Engineer: What surface of the target does the binder cover?

Analyst: A patch of strands and neighbouring loops on a cupin domain-containing protein from Actinomycetes. All structures and binding outcomes here are computed predictions, not measurements.

Engineer: The target sequence is MAEFFDDAPEATGPREAPETTVPPAPPAPAPAAAPAEPPPHFTLTRAETAATEYVSGQQTYRMLSARGPGLVLEPMLVHIAPGGKREDAYGHAGEEFAFVLEGELLYEVDGVEHRLYPGDSLHLRSSTPHSMYNDTDRVTTVVSVVTPRLF

The starting minibinder, 73 residues long, is QDPYLDSFRKGYLKEMKIVADFAKREGVSDKEADAVFKRAKKAFAASKTSDELIALYERLHDEVMRLVAKAQQ

Here is the predicted structure of the unmutated complex.
């Protein structure tokens, strides 16, 4: 069965039409195209390796994972200096996860303040107005994972 | 009536400032980074919907990241 015109057996495009019977027909967005070559991505970041840090206002960001095309998560270590001007809460597209490693974090979500202690975490859609602040006299350290990437 | 629009304008302008300052650190000239930020400020103020604002931010963010990539060569 090895002719040039044999049936191409498998063209199973991963366009999954889910299932059963009578779909309401808005065109589902096609799945995002896979990269033409979906390279493996694996990054190991050692704590003692000098990492690029970026300072903005009271916050110092250290990237915990390498940048790469098509990657969704941006994990960062964030140091938040005490005090400074407290920013108004704002929203934007995406999601944010935060886990407090050290210090206390004052986090406002939709007008409600939440104080986080080491070991506490939160997760929000970033469209909800939010802000974080360090009202203590010590540096607060947070693991932050955001989408889409900022940097 | 878009209830998120004013909040998104402020949030994205803050993010564009962070991104522009990042670009300067990565070797993009102050002039180029400041120019993109000024365009963002004007464009965000003129936007009419949150969807329009998100699309504007994505384009300007991509532009900044292209400048960063060029500066790193």
């Amino acid at each position: 069965m090895a002719e040039f015109f044999d049936d191409a057996p498998e063209a199973t495009g991963p366009r999954e039409a889910p299932e059963t019977t009578v779909p309401p027909a808005p065109p589902a967005p096609a799945p995002a195209a896979a990269p033409a070559e979906p390279p493996p991505h694996f990054t190991l970041t050692r704590a003692e390796t000098a990492a690029t840090e970026y300072v903005s206002g009271q916050q110092t960001y250290r990237m915990l994972s390498a940048r790469g095309p098509g990657l969704v998560l941006e994990p960062m270590l964030v140091h938040i200096a005490p005090g400074g001007k407290r920013e108004d809460a704002y929203g934007h597209a995406g999601e944010e996860f935060a886990f407090v490693l050290e210090g206390e974090l004052l986090y406002e979500v939709d007008g409600v303040e939440h104080r986080l202690y080491p070991g506490d975490s939160l997760h929000l859609r970033s469209s909800t107005p939010h802000s974080m602040y360090n009202d203590t006299d010590r540096v607060t350290t947070v693991v932050s994972v955001v989408t889409p990437r900022l940097f | 009536q878009d209830p998120y629009l004013d909040s998104f304008r402020k949030g994205y302008l803050k993010e564009m400032k962070i991104v522009a300052d990042f670009a300067k650190r990565e070797g993009v000239s102050d002039k180029e980074a400041d120019a993109v930020f000024k365009r963002a400020k004007k464009a965000f103020a003129a936007s009419k919907t949150s969807d329009e604002l998100i699309a504007l931010y994505e384009r300007l963010h991509d532009e900044v990241m292209r400048l960063v990539a060029k500066a790193q060569q």

How do they meet?

Analyst: Binder helix 1 runs from the target's Y90–A93 loop past L150 and F151 to strand residues Y54 and S56. Helix 3 reaches target A93, L150 and F151.

Engineer: What happens with I18M + V68T in the binder?

Analyst: Predicted binding is improved, making this the running best. On helix 1, I18 lies against target S56, L150 and F151; the longer, flexible methionine trades F151 for Y61. Position 68, on helix 3, has no lasting target contact either way. This design alone cannot separate the swaps.

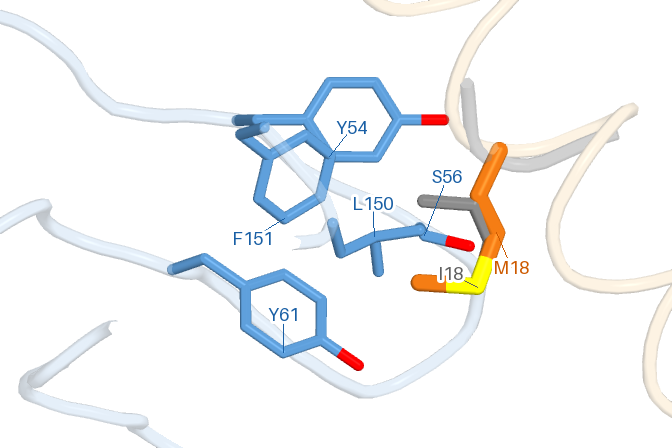
I18M near target S56, Y61, L150 and F151, with the old side chain gray, the new one orange and target residues blue. These views use one predicted model apiece and draw its polar contacts as dashes; the text follows the consensus of the predictions, so the two can differ.

Engineer: And M18I, keeping T68?

Analyst: That reduces predicted binding, so M18 stays. Isoleucine touches target L150 and F151 but lacks methionine's contacts with S56 and Y61. Methionine's reach seems useful in this setting.

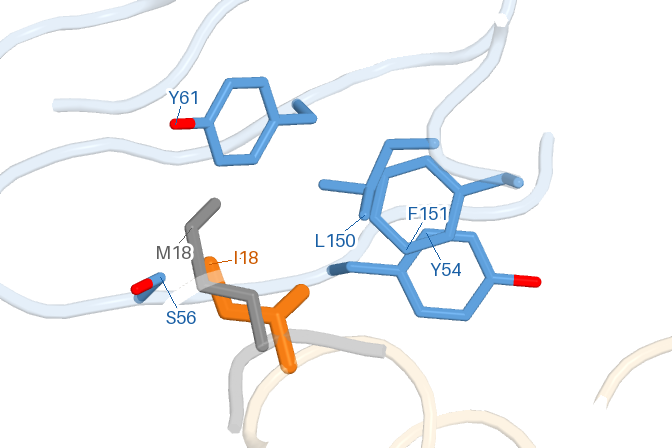
M18I near target S56, Y61, L150 and F151.

Engineer: How does G11L + H61Y fare?

Analyst: Predicted binding is greatly reduced, and no reliable pose emerges. In the running best, G11 on helix 1 grazes target Y90 and G91, while H61 on helix 3 rests on L150 and hydrogen-bonds to the backbone of R149 and L150. Both swaps add bulk, and either could be responsible.

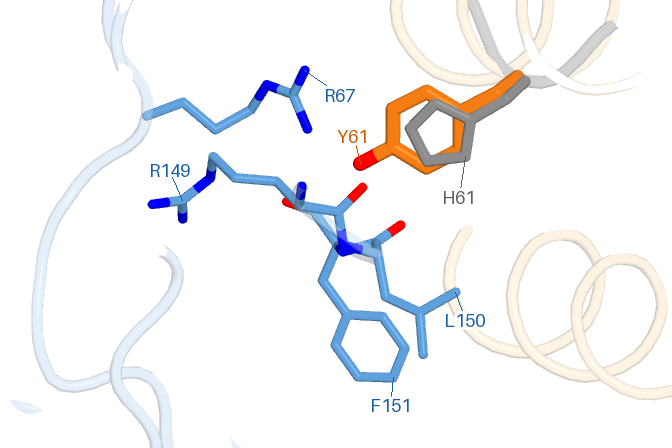
H61Y, laid onto the earlier design's pose, near target R67, R149, L150 and F151.

Engineer: What about D21R?

Analyst: Predicted binding is reduced. Neither side chain at this helix 1 position keeps a target contact. Elsewhere, binder E15 loses its hydrogen bond to target H92, and binder M65 leaves F151. The charge reversal may act indirectly, but the contacts don't show how.

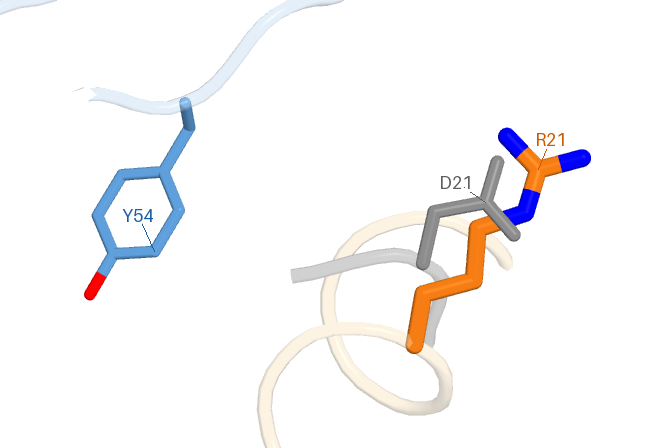
D21R near target Y54.

Engineer: And I54W + H61L, both on helix 3?

Analyst: They leave predicted binding sharply reduced, with no dependable placement of the binder. I54 normally sits against target A93, where tryptophan may be too large, and leucine cannot make H61's side-chain hydrogen bonds. Neither explanation is isolated.

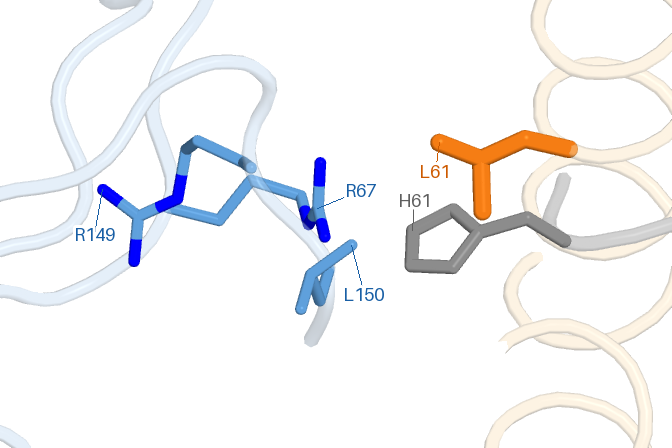
H61L near target R67, R149 and L150.

Engineer: What does F22M do?

Analyst: It improves predicted binding and becomes the running best. Like phenylalanine, methionine at this helix 1 position touches target Y54 and F151. Binder M18 gains F151, while M65 leaves target R67. A flexible side chain may let its neighbour settle against the aromatic ring.

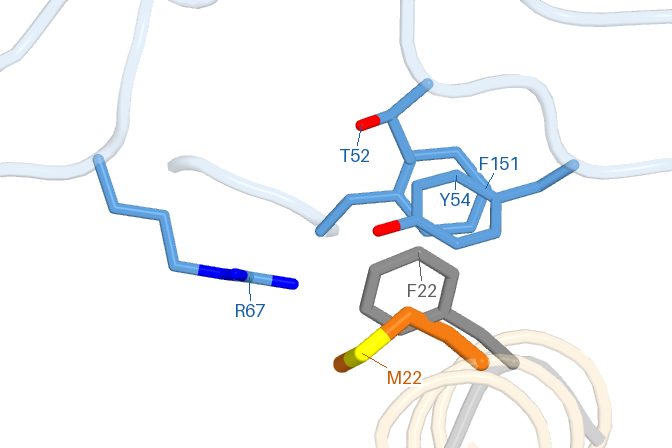
F22M near target T52, Y54, R67 and F151.

Engineer: What does M18I do with M22 present?

Analyst: This time predicted binding is improved, and the swap is carried forward. The pose shifts: I18 exchanges methionine's contacts with target Y61 and L150 for Y54 and V55, keeping S56 and F151. Binder Y4 gains target S127, F8 gains A93 and E15 gains F151. Meanwhile binder V19 leaves L150, M22 leaves F151, and E26 loses its hydrogen bond to Y54. Only position 22 differs from the earlier M18I design, so the preference at 18 apparently depends on this neighbour one helical turn away.

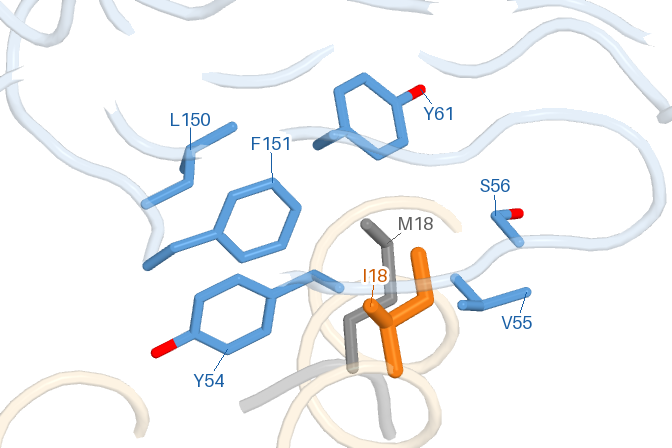
M18I near target Y54, V55, S56, Y61, L150 and F151.

Engineer: Where does Y57N + H61F land?

Analyst: Far below the running best: predicted binding is much reduced and the pose is uncertain. On helix 3, Y57 leans on target L150 and hydrogen-bonds to its backbone. H61 by now touches R67 and F151 and bonds to the F151 backbone. Asparagine is probably too short to substitute, and phenylalanine cannot donate that bond, though their effects are entangled.

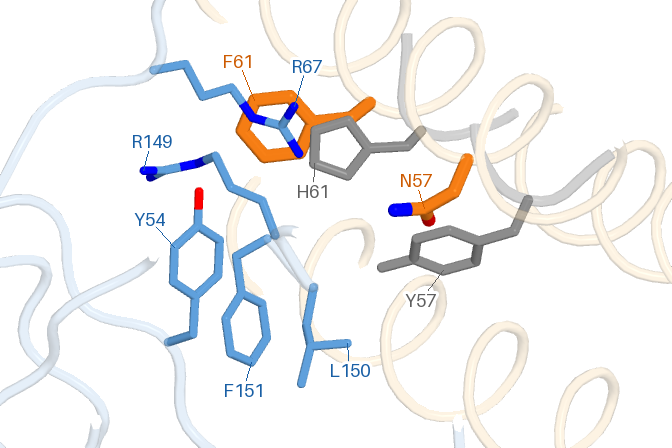
Y57N + H61F near target R67, R149, L150 and F151.

Engineer: How about G11F + E15K on helix 1?

Analyst: Predicted binding is reduced. Where glycine hardly meets the target, F11 reaches Y90, H92 and L150. However, K15 keeps only F151 of glutamate's L150 and F151 contacts. Binder I54 gains target A93, but M22 loses T52, and R25 loses V55 and its bond to the E53 backbone. Filling space at one spot may unseat the helix farther along, though the charge reversal could also matter.

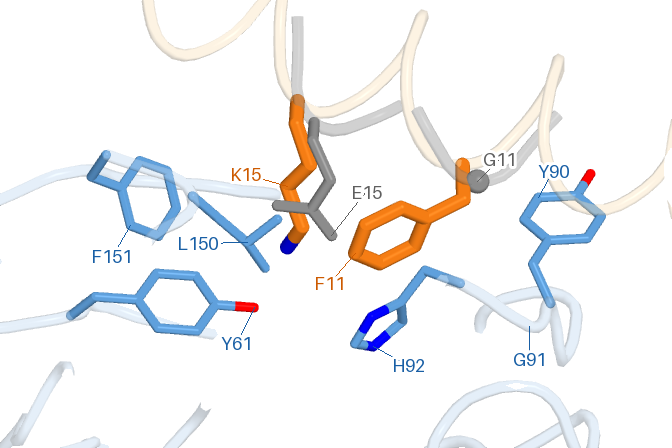
G11F + E15K near target Y90, H92, L150 and F151.

Engineer: And F8W + K10R?

Analyst: The pair reduces predicted binding. On helix 1, position 8 still covers target G91, H92, A93 and S127, and position 10 still touches Y90. Binder K14 gains Y90, but Y4 leaves S127 and R25 loses its E53 bond. The larger side chains find no new partners and may nudge the helix.

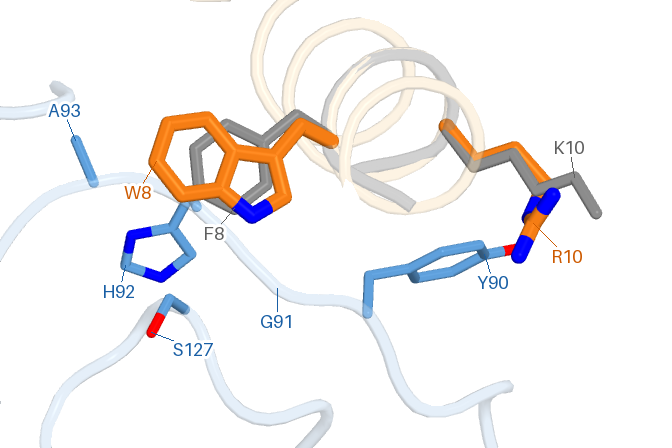
F8W + K10R near target Y90, G91, H92, A93 and S127.

Engineer: What comes of Y12F?

Analyst: Predicted binding is heavily reduced, leaving no trustworthy pose. Y12, on helix 1, lies against target H92 and hydrogen-bonds to the A93 backbone. Phenylalanine keeps the ring and removes only the hydroxyl, which suggests that this bond anchors the binder to the loop.

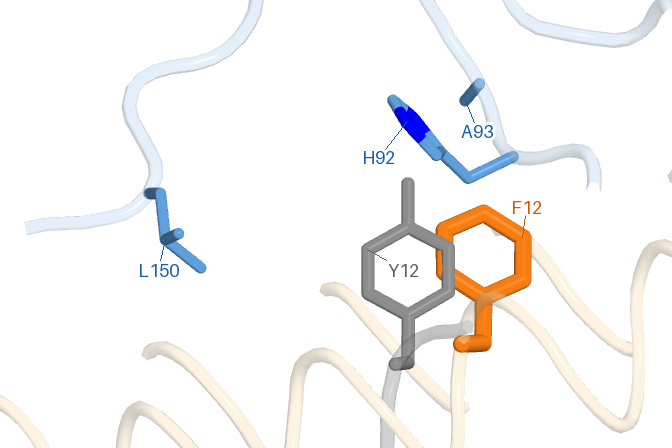
Y12F near target H92, A93 and L150.

Engineer: And the same swap on helix 3, Y57F?

Analyst: Again predicted binding is greatly reduced. The bond to the target's L150 backbone disappears, and the ring only brushes L150. Binder V19, M22 and E26 recover their earlier contacts, while F8 loses target A93, E15 loses F151 and I18 loses Y54. The hydroxyl seems to hold the shifted pose in place.

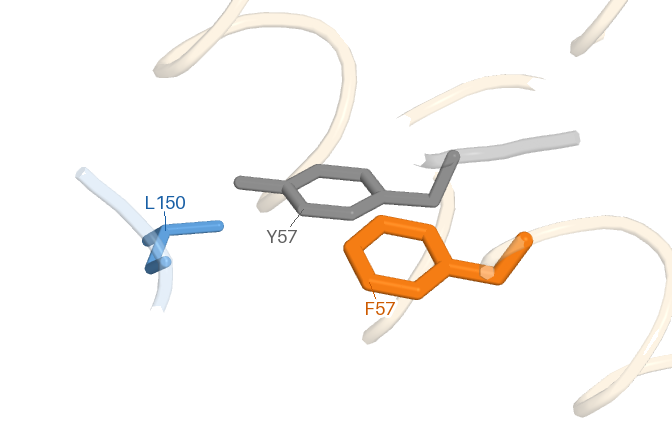
Y57F near target L150.

Engineer: What about S7N?

Analyst: Predicted binding is essentially unchanged, and S7 stays. Serine, early in helix 1, bonds to the target's G91 backbone. Asparagine does too, adding a bond to the S127 backbone and contact with Y90, while binder E15 loses F151. The gains and the loss may cancel.

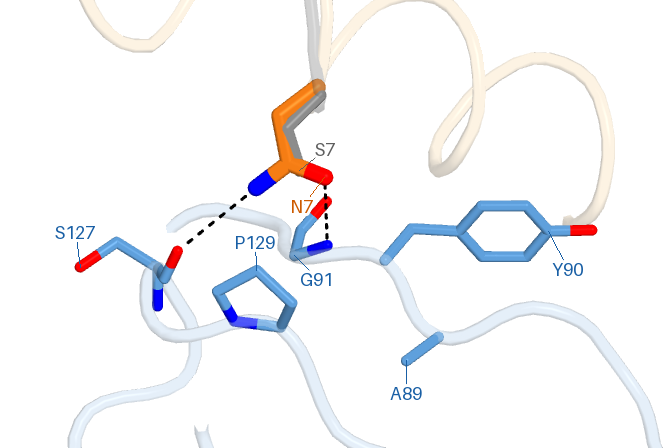
S7N near target Y90, G91 and S127.

Engineer: How does E15W do?

Analyst: It reduces predicted binding. Tryptophan adds target Y61, Y90 and H92 to glutamate's L150 and F151. Binder S7 and K14 gain Y90, and S7 now bonds to G91 through its own backbone. Yet binder M22 loses T52 and R25 loses its E53 bond. The large ring may lever that end of the helix off the strand.

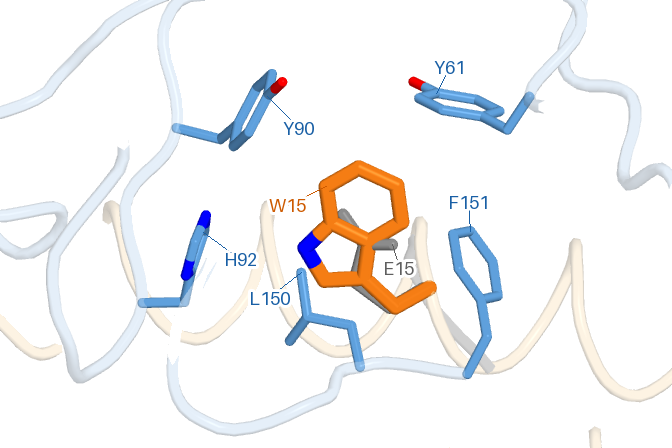
E15W near target Y61, Y90, H92, L150 and F151.

Engineer: And E15F + M22F?

Analyst: Predicted binding is improved, giving a new running best. F15 adds target Y90 and H92 to L150 and F151, while F22 keeps methionine's T52 and Y54. Binder K14 gains Y90 as K10 leaves it, S7 switches to bonding G91 through its backbone, and E58 loses a salt bridge with target R67.

This largely aromatic and nonpolar patch plausibly suits phenylalanine better than charged glutamate, without tryptophan's bulk. The design also differs only by E15F from the first M18I design, which it outranks, supporting a role for F15.

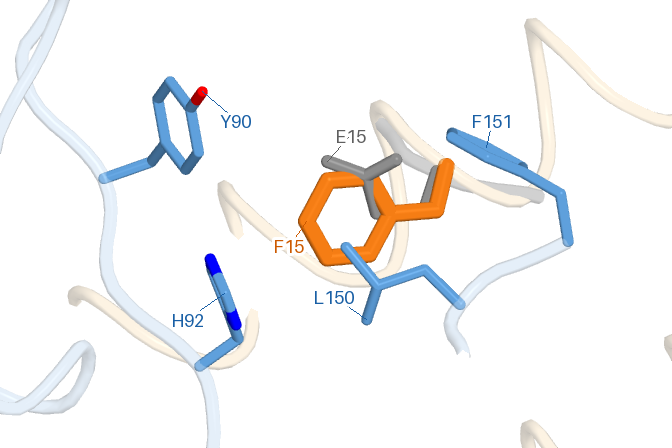
E15F near target Y90, H92, L150 and F151.

Engineer: What follows from F8A + F22L?

Analyst: Reduced predicted binding. Alanine gives up F8's spread over target G91, H92, A93 and S127, just skimming G91. L22 keeps Y54 but loses T52. Binder Y4 picks up target T128 and P129, and S7 gains P129, apparently without compensating. Both swaps shrink the covered surface, so either may contribute.

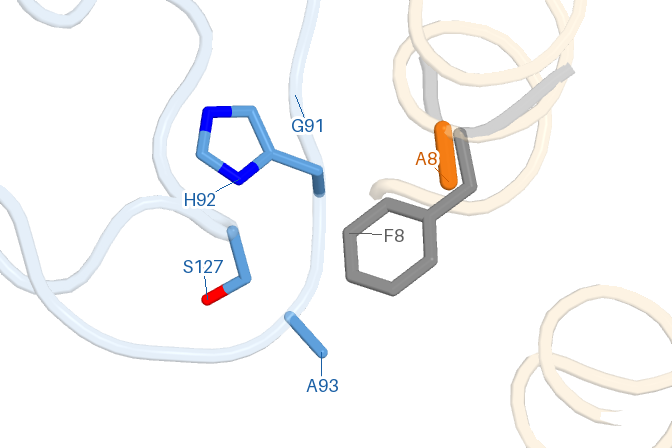
F8A near target G91, H92, A93 and S127.

Engineer: And F15L + V19R?

Analyst: With those, predicted binding is reduced. L15 keeps target H92, L150 and F151 but loses Y90. On helix 1, V19 rests against F151; arginine bonds to that residue's backbone but brings positive charge close to target R67. Binder I18 trades Y54 for Y61, F22 loses T52, and D21 gains a bond to S56. Charge repulsion and the lost ring are both plausible causes.

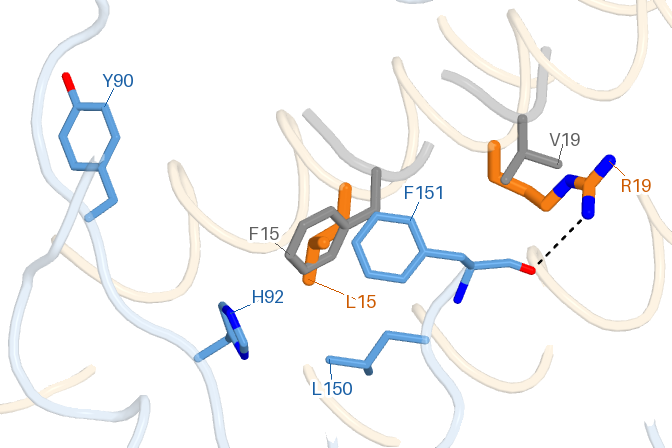
F15L + V19R near target Y90, H92, L150 and F151.

Engineer: Which design is best overall?

Analyst: The one from E15F + M22F, with this sequence: QDPYLDSFRKGYLKFMKIVADFAKREGVSDKEADAVFKRAKKAFAASKTSDELIALYERLHDEVMRLTAKAQQ

Its predicted binding is greatly improved over the start, and its interface is modelled with confidence. Positions 18 and 22 are back to their starting residues, leaving only E15F + V68T, and T68 has no steady contact with the target.

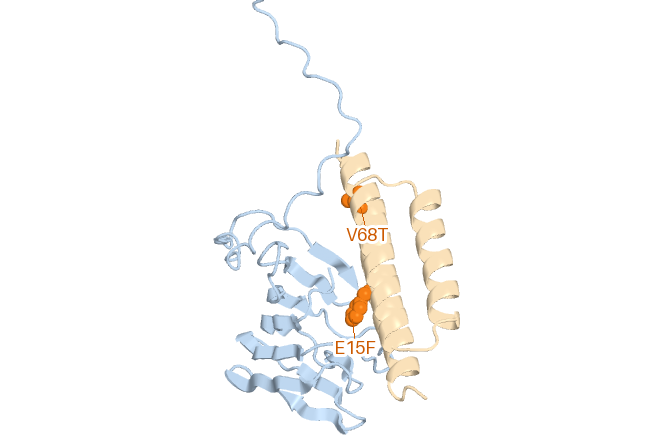
The final complex, with the target pale blue, the binder pale orange and side chains that differ from the start as orange spheres.

Engineer: So what does this target want from a binder?

Analyst: The predictions favor hydrogen bonds to its backbone, set among well-fitted rings. The clearest needs are tyrosines at binder positions 12 and 57, bonding to target A93 and L150. Histidine at 61, bonding to target R67 and the F151 backbone, looks worth keeping, though it is only ever replaced alongside another swap.

Along helix 1, they favor F8 over the target's G91–A93 loop and F15 among Y90, H92, L150 and F151. Binder positions 18 and 22 suit hydrophobic side chains chosen together, here isoleucine and phenylalanine against target Y54. Position 7 accepts serine or asparagine. At the edges, binder K14 forms a salt bridge with target E87, and R25 bonds to the E53 backbone.

The predictions argue against removing either tyrosine hydroxyl, placing tryptophan at 15 or arginine at 21 and, less certainly, adding bulk at 11 or positive charge near target R67. Extra contacts at one spot are not enough when the rest of the helix loses its seat.